The target is a YCII-related domain-containing protein, and the binder is a nanobody directed at a mostly helical patch on its surface.

Target sequence: MYFLLFYDYIENVVDKRTPYREAHLALVNEYLEQGEIQLAGAFADPVDGAVLVFKTENKEHIEEFVRQDPYVQNGLVTKWRIREWRVVTGK

Starting nanobody: QVQLQESGGGLVQAGGSLRLSCAASGRTSSIYPMAWFRQTPGKEREFVAAISWSSGSTLYADSVKGRLTISRGNAKNTVSLQMNVLKPDDTAVYYCAAEALIDGRWKFYWGQGTQVTVSS

The two are predicted to dock like this:
Amino acid sequence: MYFLLFYDYIENVVDKRTPYREAHLALVNEYLEQGEIQLAGAFADPVDGAVLVFKTENKEHIEEFVRQDPYVQNGLVTKWRIREWRVVTGK
Amino acid sequence: QVQLQESGGGLVQAGGSLRLSCAASGRTSSIYPMAWFRQTPGKEREFVAAISWSSGSTLYADSVKGRLTISRGNAKNTVSLQMNVLKPDDTAVYYCAAEALIDGRWKFYWGQGTQVTVSS
Repeated sequence: MYFLLFYDYIENVVDKRTPYREAHLALVNEYLEQGEIQLAGAFADPVDGAVLVFKTENKEHIEEFVRQDPYVQNGLVTKWRIREWRVVTGK
Repeated sequence: QVQLQESGGGLVQAGGSLRLSCAASGRTSSIYPMAWFRQTPGKEREFVAAISWSSGSTLYADSVKGRLTISRGNAKNTVSLQMNVLKPDDTAVYYCAAEALIDGRWKFYWGQGTQVTVSS
């Protein structure tokens, strides 16, 4: 199954994320290498949110990612939500 | 594609001061924040301070607030770390870091480090 994880960021997150950036990207890369994250990116102009594309049979794996994320743990994410995504075209 | 070079480390007595500098070269127009981290042997690298070019805002670790100041340096693409009232616990290798947006991707760069030693 495919899911979208949405993050809403605090204002000026690019200025605030520096202490946690390396650990966050390492976590994302771990899930990418395992095949659960397919694509991840932040919105541009402004950088006020992100979307992470998950492929998993277990929604709880996404919730575990959120719990481990230093961005969530350190208050950079003001809100997050998960939506099932039924793919029409593409991979 | 961004290179960072630290300078200004050395030996200083407790209560003394040092000023570290970091110069960025290469594709510097894409740099957003610059930062300082430090590492003692056997420990993980820890955040010290960051400065944003777009907003001028600064961020400090709690352990250094009021003693260390990050600022824009006098030379183009330079940051500095003014270190006052130094303690033996501040002894570490200090690394400059920068985050850049290059070819649509965020990349994180490290300098080679400069040793700061605070004797009691």

The site includes nonpolar Val14 and Pro19, polar Thr18, acidic Asp15 and Glu22, and basic Arg17 and Arg21. Nanobody residues are numbered sequentially along the chain, not by an antibody scheme. Nothing here is measured: every structure is predicted, and each effect is judged by a computed interface score.

A script chooses the mutations, all in the binder. Each candidate is built on and compared with the working design, the best so far, which at first is the starting nanobody.

The first candidate, Y32I in CDR1, is level with the working design by the score. Tyr32 packs against the target's Val14, whereas isoleucine finds no consistent partner. Elsewhere, the binder's Met34 and Phe108 gain contacts with the target's Thr18 and Glu22, respectively, and its Glu99 loses a salt bridge to Arg17. The tyrosine appears dispensable, but the working design is unchanged.

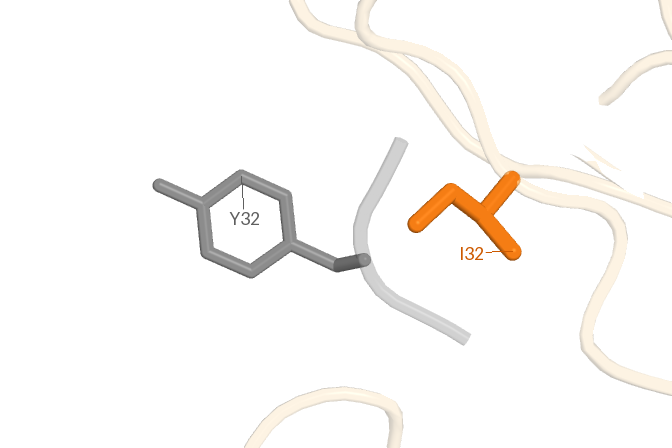
Y32I, with no target residue near enough to draw; in the close-ups, old side chains are gray, new ones orange and target residues blue. These views use one predicted model apiece and draw its polar contacts as dashes; the discussion ignores those that don't recur across predictions.

A50D, in CDR2, is far inferior by the score. Ala50 rests against the target's Thr18, and with aspartate there the complex cannot be modelled with confidence. A larger, charged group probably suits this close contact poorly, since burying a carboxylate means stripping away its water.

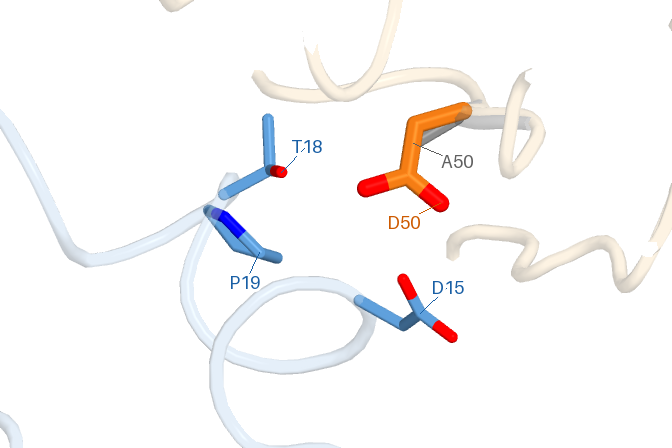
A50D laid onto the earlier pose, beside the target's Asp15, Thr18 and Pro19.

The pair S55D/E99R is also far inferior, and yields no reliable pose. In the working design, Ser55 of CDR2 hydrogen-bonds to the target's Asp15, while Glu99 of CDR3 forms salt bridges with its Arg17 and Arg21. Each mutation would put like charges together, so either could be responsible.

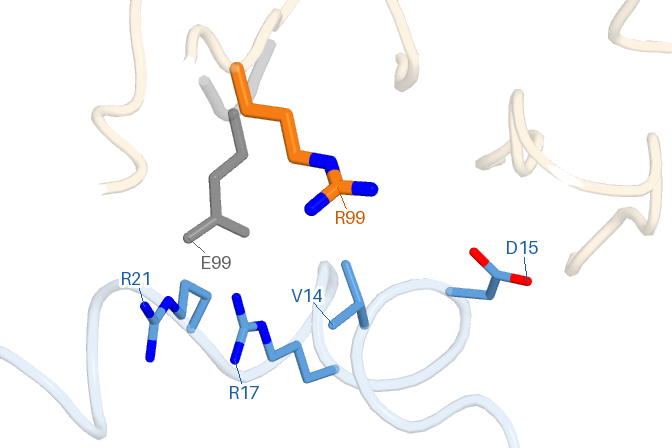
E99R laid onto the earlier pose, near the target's Val14, Asp15, Arg17 and Arg21.

With E99L alone, the candidate is far inferior by the score. Leucine might imitate the way Glu99 packs against the target's Arg21, but it cannot form either salt bridge, and no dependable pose emerges. The negative charge seems to matter more than the packing.

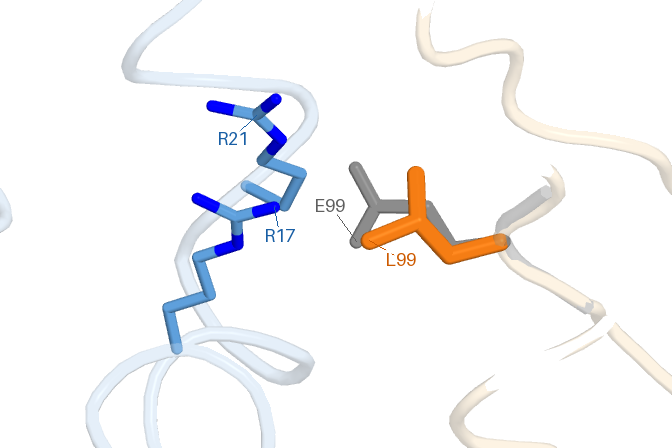
E99L laid onto the earlier pose, with the target's Arg17 and Arg21.

The next candidate, P33I/L59W, is inferior. Pro33 in CDR1 only grazes the target's Val14 and Thr18, while Leu59 in CDR2 packs against its Pro19. Both replacements add bulk, but the predicted pose is too uncertain to show their contacts, and this comparison cannot separate their effects.

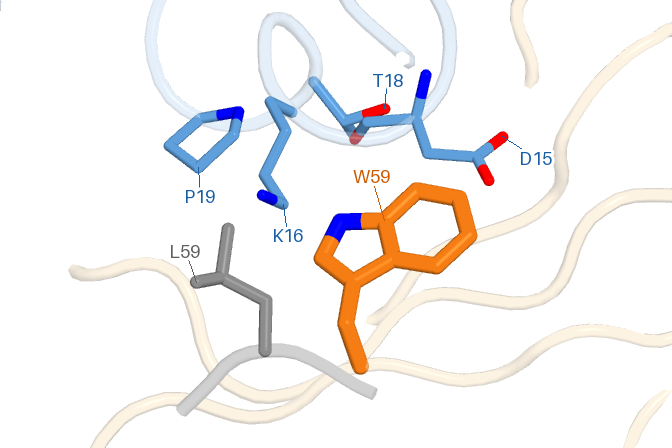
L59W near the target's Asp15, Lys16, Thr18 and Pro19.

S52T, in CDR2, leaves the score essentially unchanged. Threonine keeps a hydroxyl group and, like Ser52, hydrogen-bonds to the target's Asp15, although the serine's packing against that residue is lost. The added methyl group brings no evident benefit, and the mutation is not kept.

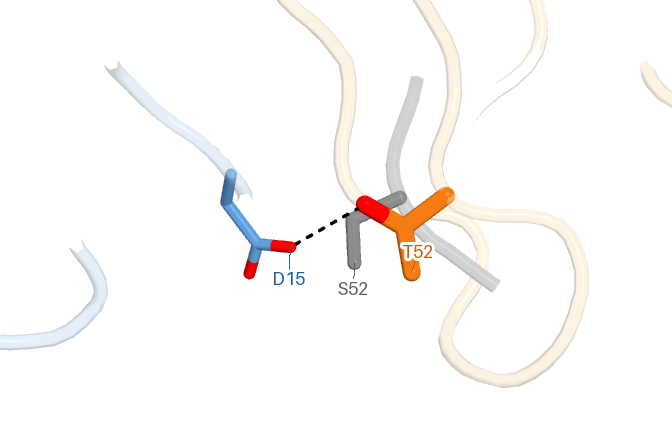
S52T beside the target's Asp15.

By the score, E99Y is inferior to the working design. Glutamate's salt bridges with the target's Arg17 and Arg21 give way to a complex that cannot be placed confidently. An aromatic ring can stack against arginine, which might explain a milder setback than with leucine, but it supplies no countercharge.

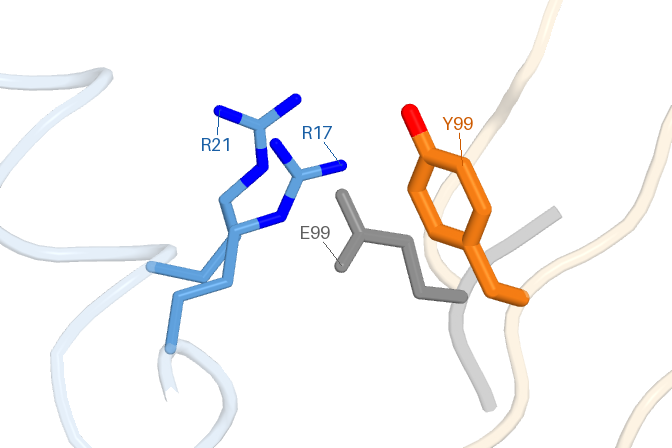
E99Y laid onto the earlier pose, facing the target's Arg17 and Arg21.

Y32K/P33I, in CDR1, is far superior by the score and becomes the working design. Lys32 gives up tyrosine's contact with the target's Val14 and has no regular partner. Ile33, however, packs against Val14 where proline hardly reached, and the binder's Trp106 joins it. The hydrogen bond from the binder's Trp110 to the target's Glu22 disappears. Better nonpolar cover for Val14 is a plausible explanation, though neither mutation is tested alone.

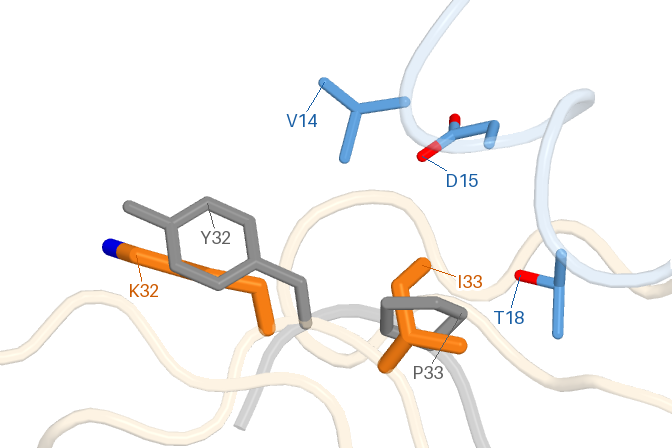
Y32K/P33I with the target's Val14, Asp15 and Thr18.

Against this new working design, L59Y is far inferior. Leu59 here lies against the target's Lys16 and Pro19, and tyrosine in its place gives no trustworthy pose. Together with the earlier candidate containing L59W, this suggests that the space suits a moderate aliphatic side chain better than a large, rigid ring.

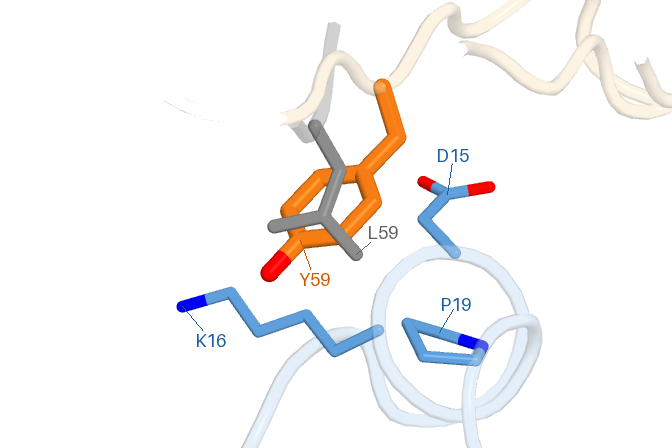
L59Y near the target's Asp15, Lys16 and Pro19.

The CDR3 mutation F108L is superior by the score and is carried forward. Phe108 packs against the target's Arg21, whereas leucine settles against its Glu22 and Leu25. The nanobody framework also gains contacts: Arg45 forms a salt bridge with Glu22, and Trp110 packs against the same residue. The smaller side chain may let this part of the binder sit more snugly on the helical surface.

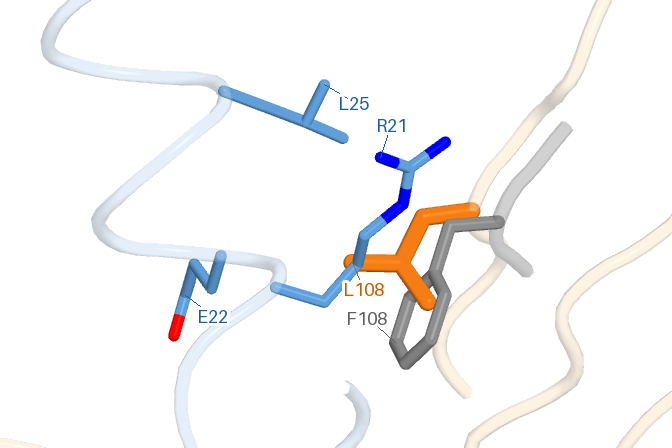
F108L with the target's Arg21, Glu22 and Leu25.

At the same position, L108P is far inferior. Leucine's packing against the target's Glu22 and Leu25 is replaced by an uncertain pose. Proline has less reach, restricts the backbone and lacks an amide hydrogen, so it may disturb CDR3 as well as remove a contact.

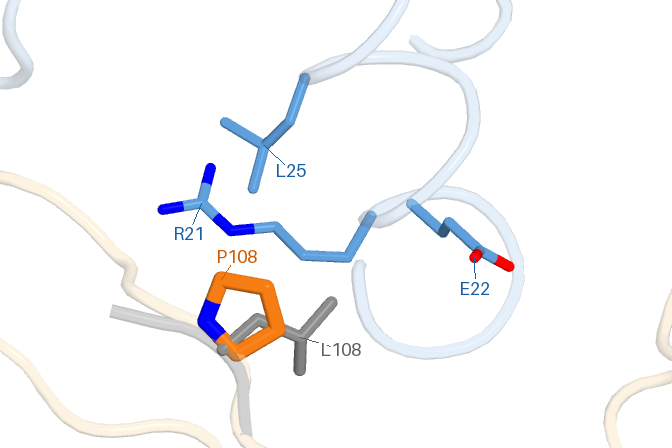
L108P laid onto the earlier pose, near the target's Arg21, Glu22 and Leu25.

The score places I33A/L108I far below the working design. Alanine does not maintain Ile33's contact with the target's Val14. Ile108 still packs against Glu22 and Leu25, but the nanobody adopts a different pose. The shortened side chain at 33 is a likely cause, although isoleucine's branching close to the backbone at 108 could also contribute.

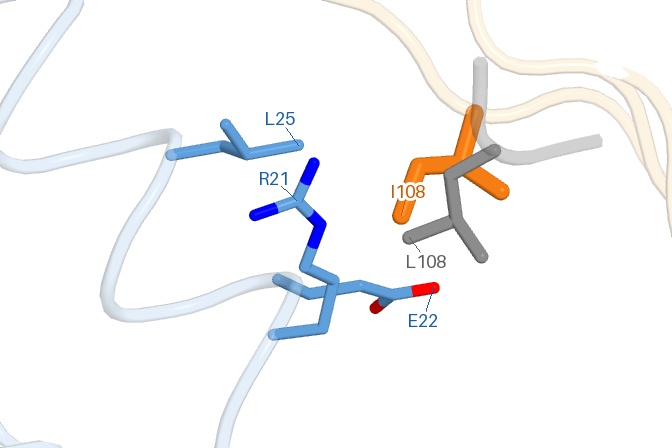
L108I with the target's Arg21, Glu22 and Leu25.

I33S/W106E, which alters CDR1 and CDR3, is inferior by the score. Ser33 loses isoleucine's hold on the target's Val14. Glu106 forms salt bridges with the target's Arg17 and Arg21, replacing tryptophan's packing against Val14 and Arg17. Both nonpolar partners of Val14 are thus removed, and the new charge pairs apparently do not make up the loss.

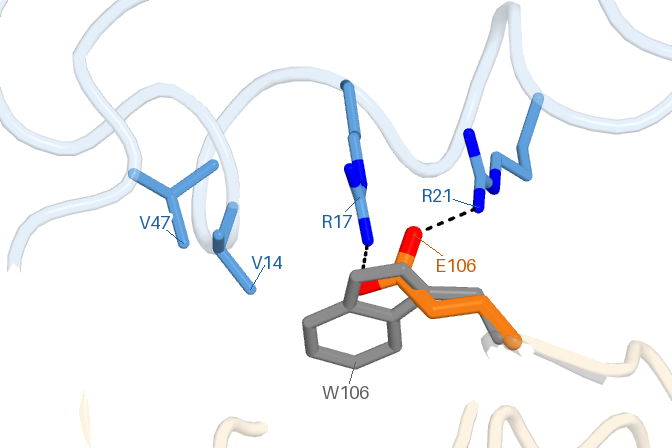
W106E among the target's Val14, Arg17, Arg21 and Val47.

The combination E99L/L108Q is far inferior and gives no credible pose. It removes the glutamate that pairs with the target's Arg17 and Arg21, and puts a polar amide where leucine meets Glu22 and Leu25. Because E99L was already very damaging alone, little can be learned here about glutamine.

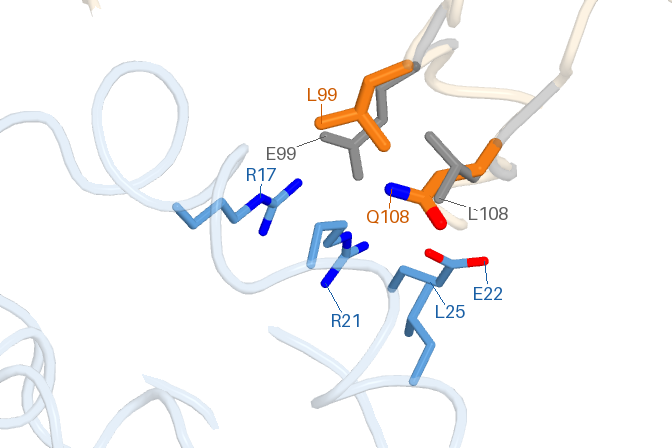
E99L/L108Q laid onto the earlier pose, with the target's Arg17, Arg21, Glu22 and Leu25.

With S52N, the candidate is superior by the score and becomes the working design. Ser52 at this stage only hydrogen-bonds to the target's Asp15, while asparagine both keeps that bond and packs against the residue. Its amide reaches farther than the hydroxyl of serine or threonine, which may allow a better fit.

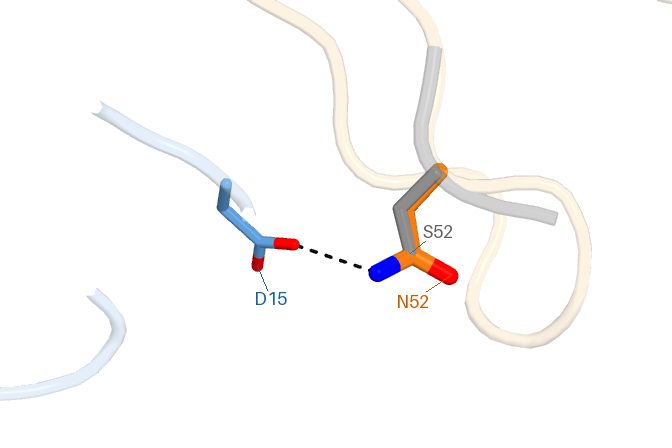
S52N beside the target's Asp15.

E99W/L108W, both in CDR3, is far inferior by the score. Glu99's salt bridges to the target's Arg17 and Arg21 cannot survive the change, Leu108's place against Glu22 must accommodate a much larger ring, and the modelled pose is unreliable. Lost charge, crowding or both could account for the result.

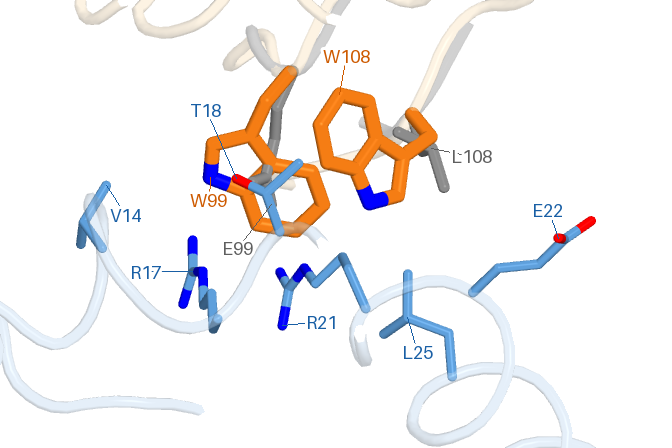
E99W/L108W laid onto the earlier pose, near the target's Val14, Arg17, Thr18, Arg21, Glu22 and Leu25.

The best design overall carries Y32K/P33I/S52N/F108L. It is far superior to the starting nanobody by the score, and its interface is predicted with confidence, although whether it binds remains unknown.

Final nanobody: QVQLQESGGGLVQAGGSLRLSCAASGRTSSIKIMAWFRQTPGKEREFVAAINWSSGSTLYADSVKGRLTISRGNAKNTVSLQMNVLKPDDTAVYYCAAEALIDGRWKLYWGQGTQVTVSS

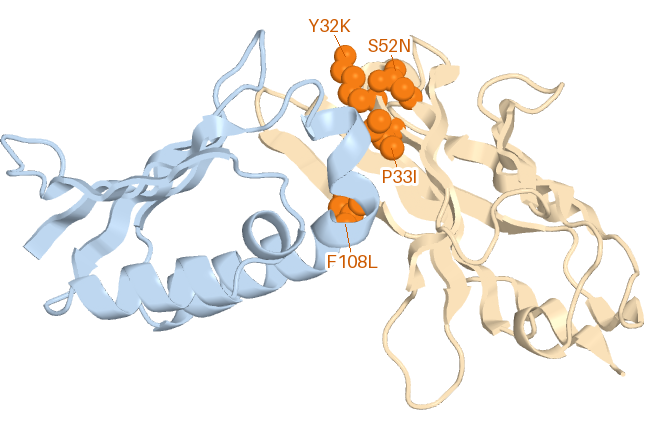
The final complex, with the target pale blue, the binder pale orange and side chains that differ from the start as orange spheres.

For this target, the predictions favor a binder that answers both the charged and the nonpolar parts of the helical site. The best-supported requirement is an acidic side chain at binder position 99, facing the target's Arg17 and Arg21, since every candidate that replaces Glu99 is inferior. The target's Val14 appears to want substantial nonpolar neighbors, supplied by Ile33 and Trp106, while position 32 need not touch it. The target's Asp15 is best served by a hydrogen-bond donor that also packs against it, here Asn52.

Elsewhere the predictions favor modest size: alanine at 50 against the target's Thr18, leucine at 59 against Lys16 and Pro19, and leucine at 108 against Glu22. The binder's framework completes the modelled interface, with Phe37 and Phe47 on Thr18, Phe47 also on Pro19, and Arg45 and Trp110 at Glu22, though none of these positions is tested by mutation.

The changes to avoid, by the same predictions, are loss of the negative charge at 99, aspartate at 50, large aromatic rings at 59 and proline at 108. Small side chains at 33 also look unfavorable, on evidence from paired mutations only. Nor does an added salt bridge guarantee a better design when nonpolar packing is given up along with it.